Client: The target is a NUDIX family hydrolase from Alphaproteobacteria: MSNVFSKAWSSVIKPMLFRPKRVQVAALCYRTTEDQKEVLMVTSRGTGRWILPKGWPIKGKDGGESALQEAWEEAGVQKGQVEGAPIGAFSYEKELKTGLPVPVETFVYSIANVELCDDYPEAHQRKRQWFSPQEAANRVREPELQALLRQL

The starting binder is an antibody Fv: VH: QVQLVQSGAEVKKPGSSVKVSCKASGGTSGSYIIHWVRQAPGQGLEWMGIIVAVLGEAYYNQRFKGRVTITADESTSTAYMELSSLRSEDTAVYYCARNKKGNLIFSALAVWGQGTLVTVSS VL: DIVMTQTPLSLSVTPGQPASISCRSSQSLLRNGKSTFLHWYLQKPGQSPQLLIYEVSNRASGVPDRFSGSGSGTDFTLKISRVEAEDVGVYYCMQSFKTPLTFGQGTKLEIK

The predicted pose of the binder on its target:
Amino acid sequence: MSNVFSKAWSSVIKPMLFRPKRVQVAALCYRTTEDQKEVLMVTSRGTGRWILPKGWPIKGKDGGESALQEAWEEAGVQKGQVEGAPIGAFSYEKELKTGLPVPVETFVYSIANVELCDDYPEAHQRKRQWFSPQEAANRVREPELQALLRQL
Amino acid sequence: QVQLVQSGAEVKKPGSSVKVSCKASGGTSGSYIIHWVRQAPGQGLEWMGIIVAVLGEAYYNQRFKGRVTITADESTSTAYMELSSLRSEDTAVYYCARNKKGNLIFSALAVWGQGTLVTVSS
Amino acid sequence: DIVMTQTPLSLSVTPGQPASISCRSSQSLLRNGKSTFLHWYLQKPGQSPQLLIYEVSNRASGVPDRFSGSGSGTDFTLKISRVEAEDVGVYYCMQSFKTPLTFGQGTKLEIK
Repeated sequence: MSNVFSKAWSSVIKPMLFRPKRVQVAALCYRTTEDQKEVLMVTSRGTGRWILPKGWPIKGKDGGESALQEAWEEAGVQKGQVEGAPIGAFSYEKELKTGLPVPVETFVYSIANVELCDDYPEAHQRKRQWFSPQEAANRVREPELQALLRQL
Repeated sequence: QVQLVQSGAEVKKPGSSVKVSCKASGGTSGSYIIHWVRQAPGQGLEWMGIIVAVLGEAYYNQRFKGRVTITADESTSTAYMELSSLRSEDTAVYYCARNKKGNLIFSALAVWGQGTLVTVSS
Repeated sequence: DIVMTQTPLSLSVTPGQPASISCRSSQSLLRNGKSTFLHWYLQKPGQSPQLLIYEVSNRASGVPDRFSGSGSGTDFTLKISRVEAEDVGVYYCMQSFKTPLTFGQGTKLEIK
């Protein structure tokens, strides 16, 4: 009784019918220079768009710890202090290997006291740059993320 | 469009615990942050904490440190607040509430549950 | 914690007359020169709080235009241009600038 139907239900039909939201975390690493705030951005590996460092929650870490780890791997944030609860979230659609779009909700954690280093896991795969909050908002596509960045 | 429906009133003895539920319904899914606020009879409003339901992460007002536990069951769209070591001054109406912009924790609290009266008496 | 102080704590108003409620925060609620995290709620008798005004001056959906909010920094005002019987209840200001979120003590509005 396997189960071709059962596999089709669980791997194809149920996900298409019920589209459960997946969850990511993002790091909003900032610095303040002469009373002006800047946000650290990285380019995506696929399209080269400017994004926040982000990824899936890491087993054994909370969301803030996971966001800080992604900031290390993707942007070289060697030190930073997660500032409590997420400051917001944004949704986007991610295309799975199957080609099926899945909604992703991404929670944004504010990270202060940032110290960068130049030798980090993805240094050769991504660019990184500091932007004003307005410039960062102009570079991202997600409306909820734009609104969040403009409030910084 | 989103509604928050809370569990019914409870009467508890000092030293016991209470667990209040808050079920979200009637809206589309999105950012899922639930606040808990209480109001003693004839008194003002006091924020207790939040849960980021999909992450299972809670953040608390330090006034309740060690006595409050906020949890969520994503499969039923239900958040819970448990207050332990109850005292008579914990007699209050307990509300759950949701942000106007569910994706912004610092936005106003726009959707409120109906409230759950918890009475602590010997 | 940010302390929110309302005045008056009680207000008795003849129908059709204006009402004004003041709220003061112990520190500025302005973030980065752009957003001010001050909100107003009405709790009618026997009901849950309902949002009236968000971010100082924006009326929530369905709130009559006789309600208005103003202020900046640490000083805020809620005004009702012409009080009606349905406006009876307790008004609260609330800050969401930082945790813990805090409310004013409330202002009870009654009809004379």

Where does it sit?

Consultant: Across several strands and their neighbouring loops and helices. Every structure and outcome here is predicted, not measured. H: and L: mark the antibody's heavy and light chains, unprefixed residues are the target's, and numbering is sequential along each chain.

Client: The first step puts asparagine in place of H:Glu57, which lies against Asp62 and hydrogen-bonds to Tyr109 and the Gly63 backbone. Is it predicted to bind less well than the start, our reference?

Consultant: Yes, far less well, with no reliable pose. Glutamate's hydrogen bonds probably outweigh any repulsion from Asp62, and asparagine may be too short to make them.

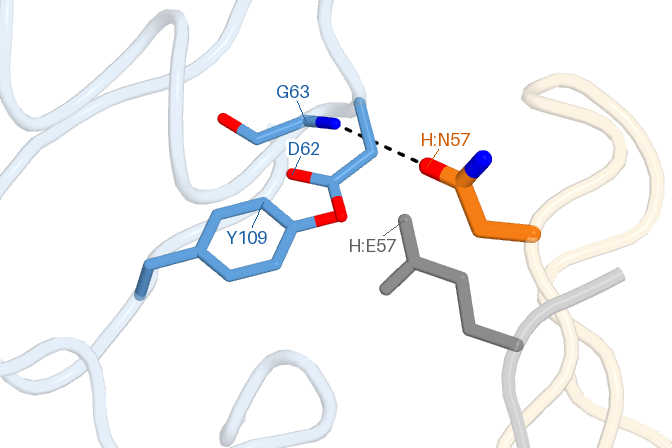
Asparagine in place of H:Glu57 near Asp62, Gly63 and Tyr109, with the old side chain gray, the new orange and target residues blue. Only one of the repeated predictions is pictured each time, with dashes for its possible hydrogen bonds; the text counts only contacts that most of the models share.

Client: Take proline in place of H:Asn103, phenylalanine in place of H:Leu104 and glycine in place of H:Ile105. The originals respectively touch Ala89 and Glu144, graze Gly88 and Gln151, and rest on Ile87. Harmful or helpful?

Consultant: Neither; the prediction is roughly neutral, so the reference stays. Proline keeps a backbone bond to Ala89, phenylalanine meets Leu148 and Gln151, and glycine bonds to Ile87's backbone. These contacts may offset the lost isoleucine side chain.

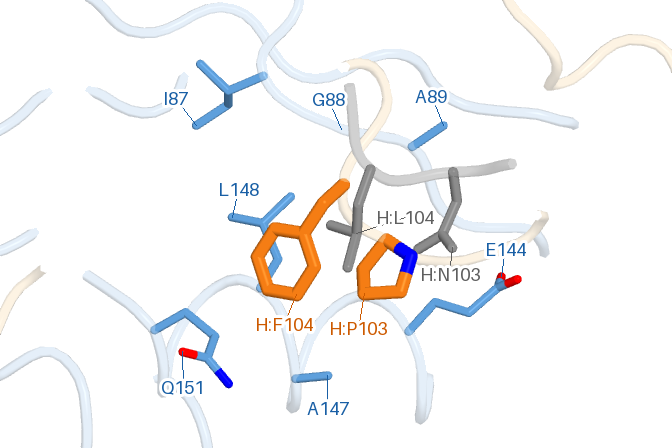
Proline at H:103 and phenylalanine at H:104, near Ala89, Leu148 and Gln151.

Client: Is binding preserved with arginine in place of H:Ile50, which grazes Ala85, and leucine in place of H:Asn103, which hydrogen-bonds to Ala89?

Consultant: No, predicted binding falls sharply, and the placement is uncertain. A long, charged arginine may fit poorly there, but neither mutation is isolated.

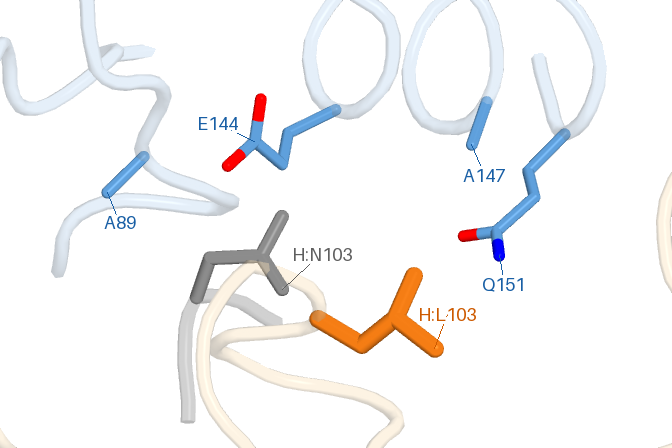
Leucine in place of H:Asn103, near Ala89 and Glu144.

Client: H:Tyr59 lies on Gly84, Ala85 and Pro86. True or false: with proline in its place, predicted binding falls below the reference.

Consultant: True, far below, and no convincing complex emerges. Proline removes the ring covering that loop and may also distort the antibody's backbone.

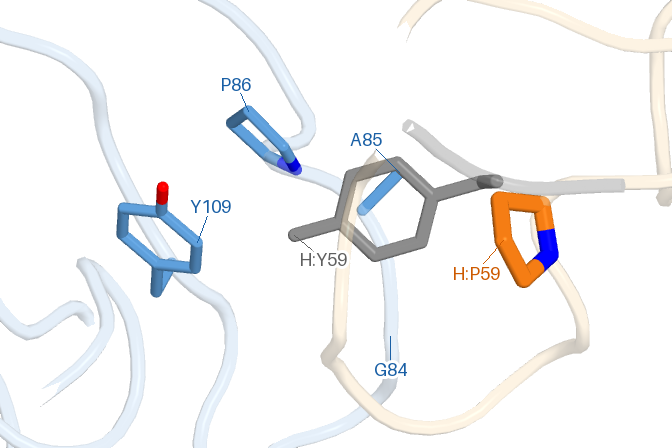
Proline in place of H:Tyr59, overlaid on the earlier pose beside Gly84, Ala85 and Pro86.

Client: Does tyrosine in place of H:Asn103, against Ala89 and Glu144, bind less well than the reference?

Consultant: No, it is predicted to bind better, and becomes the reference. Tyrosine keeps the backbone-to-backbone bond with Ala89 and reaches Ala147, while H:Ile105 gains Pro86. The ring probably covers the helix surface better than a small amide does.

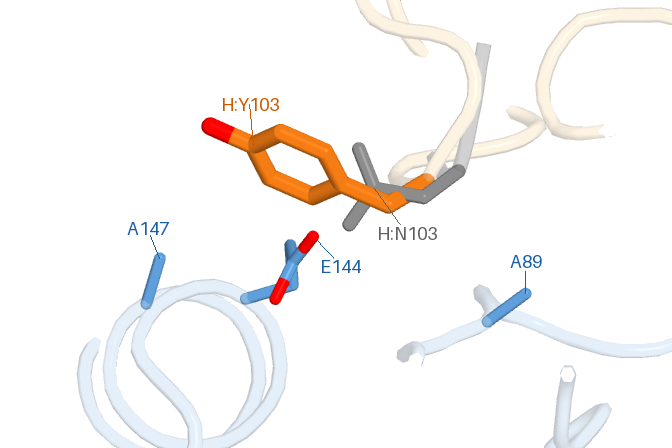
Tyrosine in place of H:Asn103, with Ala89, Glu144 and Ala147.

Client: H:Leu104 now touches Leu148 and Gln151. Is isoleucine in its place harmful or helpful?

Consultant: Roughly neutral in the prediction, so leucine stays. Isoleucine keeps Gln151 but loses Leu148; small gains elsewhere, such as H:Phe106 meeting Ala85, may compensate.

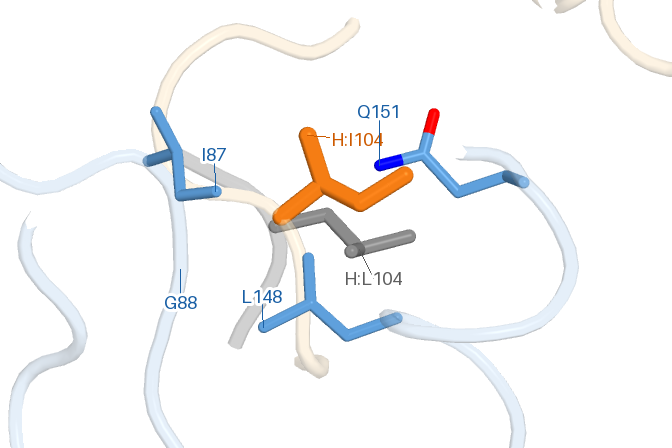
Isoleucine in place of H:Leu104, near Leu148 and Gln151.

Client: Is binding preserved with phenylalanine in place of H:Tyr59, over the loop from Gly84 to Pro86?

Consultant: Yes, predicted binding is essentially preserved, and the reference keeps tyrosine. Phenylalanine covers the same residues, suggesting that the flat ring matters and the hydroxyl adds little.

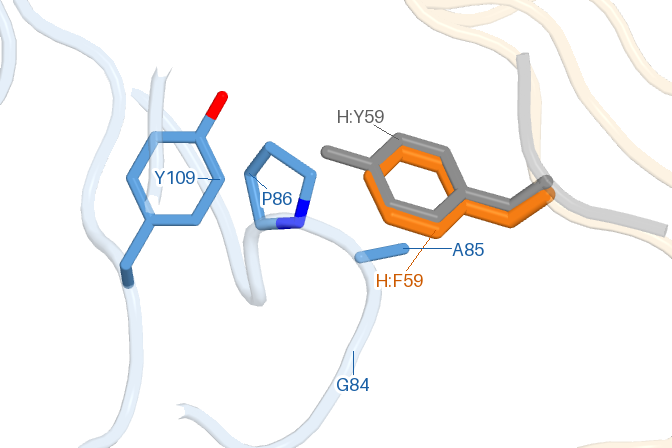
Phenylalanine in place of H:Tyr59, beside Gly84, Ala85 and Pro86.

Client: Next come tyrosine in place of H:Phe106, which contacts Ile87, and glycine in place of L:Asn32, which touches Leu152 and bonds to its backbone. True or false: this binds less well than the reference.

Consultant: False; predicted binding improves, and both mutations carry forward. H:Tyr106 rests on Ala85 and L:Gly32 bonds backbone to backbone with Leu152, although H:Leu104 loses Leu148. Glycine's flexibility may suit the target's chain end, but either mutation could be responsible.

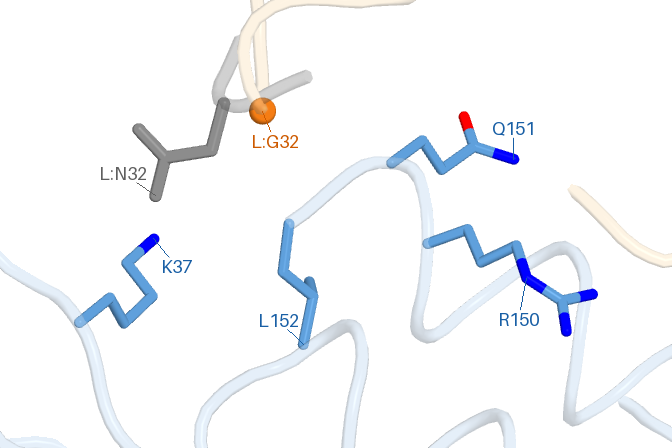
Glycine in place of L:Asn32, near Gln151 and Leu152.

Client: Consider leucine in place of H:Tyr32, which has no stable target contact, and asparagine back in place of L:Gly32, the backbone partner of Leu152. Does that bind less well?

Consultant: Yes, less well by prediction. H:Leu32 also lacks a stable contact, and asparagine resumes its earlier interactions with Leu152. That fits a preference for glycine, though an indirect effect of the leucine remains possible.

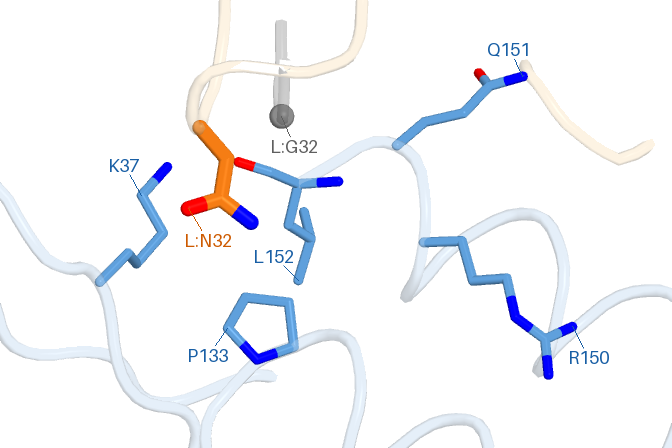
Asparagine in place of L:Gly32, near Gln151 and Leu152.

Client: What about glutamate in place of H:Ser31, which hydrogen-bonds to Glu105, with tyrosine in place of L:Arg31, which lies against Gln151 and Leu152? Harmful or helpful?

Consultant: Harmful, as modelled. Glutamate loses the Glu105 bond and only brushes Lys21. The new tyrosine keeps arginine's contacts and bonds to Lys37, and H:Tyr103 gains Gln151. Trading a hydrogen-bond donor for a negative charge near Glu105 plausibly outweighs those gains.

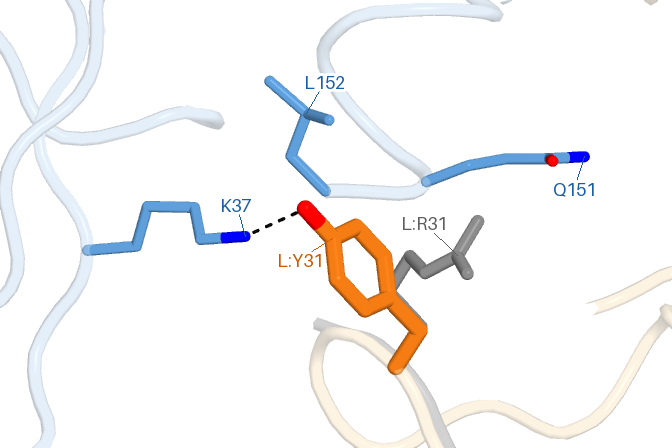
Tyrosine in place of L:Arg31, with Lys37, Gln151 and Leu152.

Client: This step has glycine in place of H:Leu104, tryptophan in place of L:Gly32 and tyrosine in place of L:Ser35. The originals respectively touch Gln151, bond to Leu152 and graze Gln151. Is binding preserved?

Consultant: No, expected binding is greatly reduced, with no dependable pose. Two large rings may crowd the target's chain end, while removing leucine may cost packing.

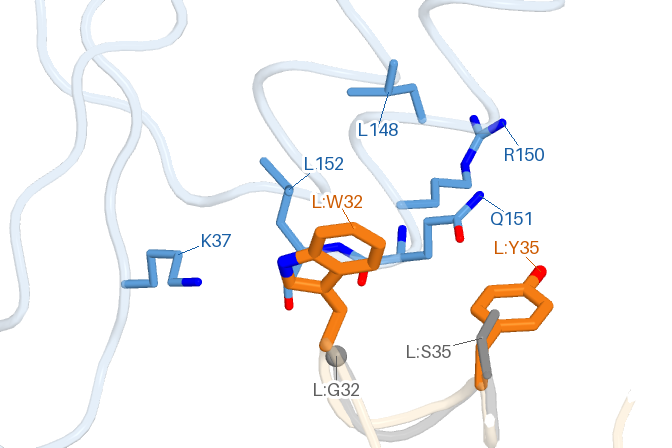
Tryptophan at L:32 and tyrosine at L:35, overlaid on the earlier pose near Gln151 and Leu152.

Client: Now isoleucine in place of H:Leu55, which contacts Val23 and Phe107, and leucine in place of H:Glu57, the partner of Gly63 and Tyr109. True or false: predicted binding drops.

Consultant: True, by a wide margin, and the antibody has no settled position. Leucine's side chain cannot hydrogen-bond, which again points to glutamate's importance, though the isoleucine may contribute.

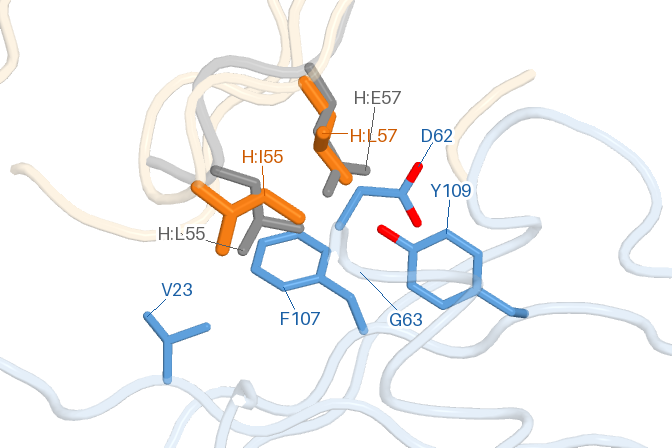
Isoleucine at H:55 and leucine at H:57, near Val23, Gly63, Phe107 and Tyr109.

Client: Take isoleucine in place of H:Glu57, valine in place of H:Tyr59 and valine in place of H:Tyr106. The glutamate bonds to Gly63 and Tyr109, and both tyrosines touch the Ala85 loop. Does this bind less well?

Consultant: Yes, far less well in the prediction, which offers no trustworthy contacts. Small branched side chains probably replace neither the hydrogen bonds nor the broad rings, but their separate costs are unknown.

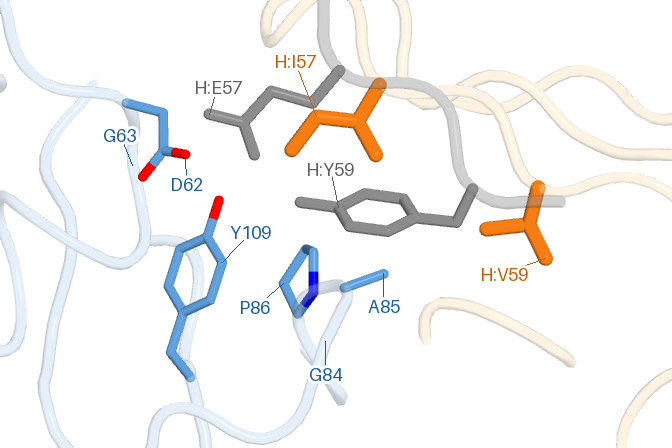
Isoleucine at H:57 and valine at H:59, near Gly63, Pro86 and Tyr109.

Client: Suppose isoleucine in place of H:Leu104, glycine in place of H:Ile105 and alanine in place of L:Gly32. H:Leu104 touches Gln151, H:Ile105 covers Pro86 through Gly88 and Phe107, and L:Gly32 bonds to Leu152. Harmful or helpful?

Consultant: Predicted to be very harmful. Alanine keeps the Leu152 bond, but H:Gly105 disengages, H:Ile104 moves onto Pro86 and Phe107, and H:Tyr103 loses its Ala89 bond and Ala147 contact. The loop seems to slip toward the vacated patch. Both heavy-chain mutations appear in earlier neutral variants, so context probably matters.

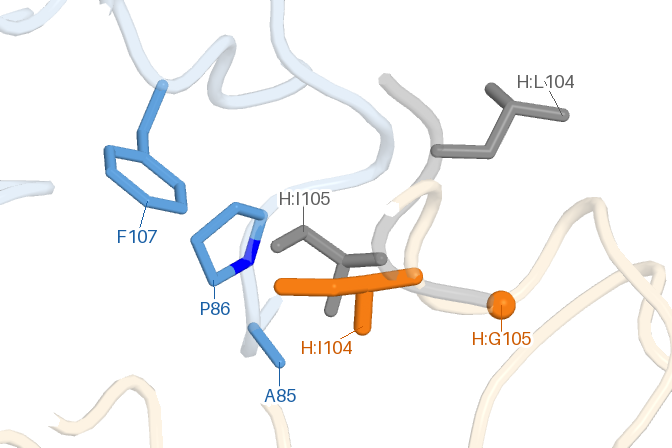
Isoleucine at H:104 and glycine at H:105 near Pro86 and Phe107, with the old binder overlaid on the new pose.

Client: Is binding preserved with tryptophan in place of H:Leu55, arginine in place of H:Tyr59 and leucine in place of H:Tyr106? The old leucine touches Val23 and Phe107, and the tyrosines meet the Ala85 loop.

Consultant: No, computed binding is much weaker. Tryptophan adds Val25, Pro57 and Gly63, but arginine loses Pro86 while bonding to Gly84's backbone, and H:Leu106 merely skims Ile87. Losing both rings may be the cost, or tryptophan may fit poorly despite its extra contacts.

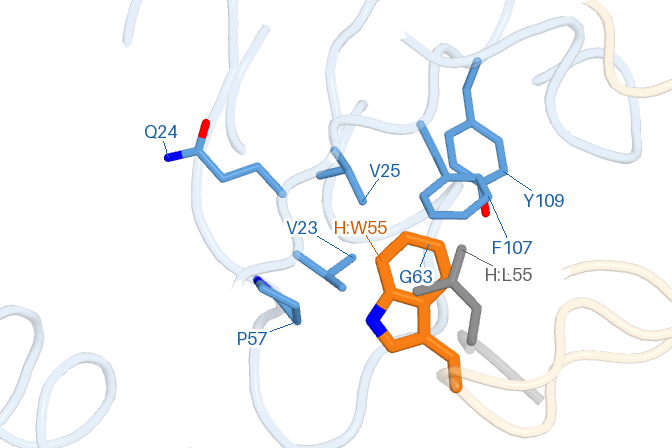
Tryptophan in place of H:Leu55, among Val23, Val25, Pro57 and Phe107.

Client: Consider leucine in place of both H:Tyr32 and H:Ile105, with phenylalanine in place of H:Tyr106. H:Tyr32 lacks a stable contact, H:Ile105 covers Pro86 through Gly88 and Phe107, and H:Tyr106 touches Ala85. True or false: this binds less well than the reference.

Consultant: False; it is predicted to bind better and becomes the reference. The partners stay the same, including the backbone bond from H:105 to Ile87, so contacts do not explain the gain. H:Leu105 may fit its patch more comfortably, but no single mutation can take the credit.

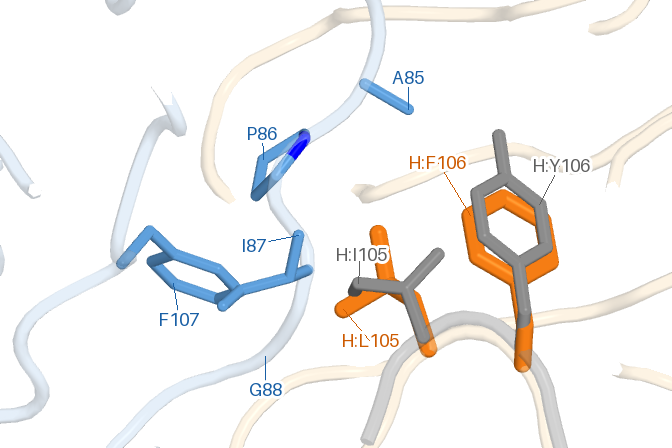
Leucine at H:105 and phenylalanine at H:106, with Ala85, Pro86, Ile87 and Phe107.

Client: Which design is best overall?

Consultant: That one, predicted to bind far better than the start: VH: QVQLVQSGAEVKKPGSSVKVSCKASGGTSGSLIIHWVRQAPGQGLEWMGIIVAVLGEAYYNQRFKGRVTITADESTSTAYMELSSLRSEDTAVYYCARNKKGYLLFSALAVWGQGTLVTVSS VL: DIVMTQTPLSLSVTPGQPASISCRSSQSLLRGGKSTFLHWYLQKPGQSPQLLIYEVSNRASGVPDRFSGSGSGTDFTLKISRVEAEDVGVYYCMQSFKTPLTFGQGTKLEIK

It carries H:Leu32, H:Tyr103, H:Leu105 and L:Gly32, with H:106 back at its original phenylalanine.

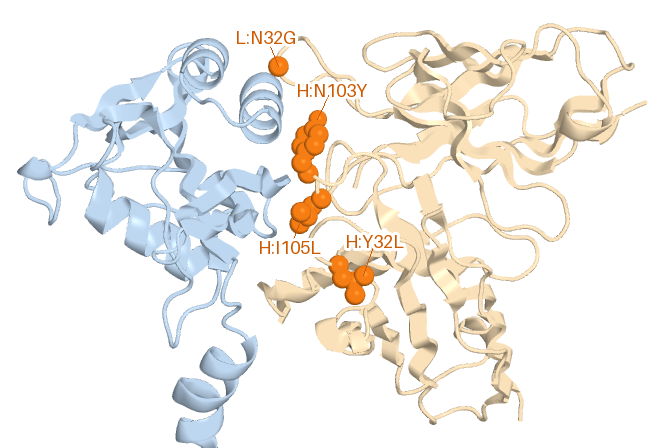
The final complex, with the target pale blue, the binder pale orange and side chains differing from the start as orange spheres.

Client: So what does this target want from a binder?

Consultant: The predictions favor a third heavy-chain loop that pairs its backbone with Ile87 and Ala89. That loop does best with tyrosine at H:103 against the Glu144 helix, hydrophobic residues at H:104 near Gln151 and at H:105 over Pro86 and Phe107, and an aromatic ring at H:106 beside Ala85.

Around it, they favor glutamate at H:57 for Gly63 and Tyr109, tyrosine or phenylalanine at H:59, and aliphatic side chains at H:52, H:54 and H:55 around Phe107. Serine at H:31 facing Glu105 and glycine at L:32 also look preferable, though that evidence comes from combined mutations.

They argue against replacing H:Glu57 or removing the H:59 ring and, less certainly, against a negative charge near Glu105, bulky rings at L:32 and L:35, or glycine at H:105 once H:103 is tyrosine.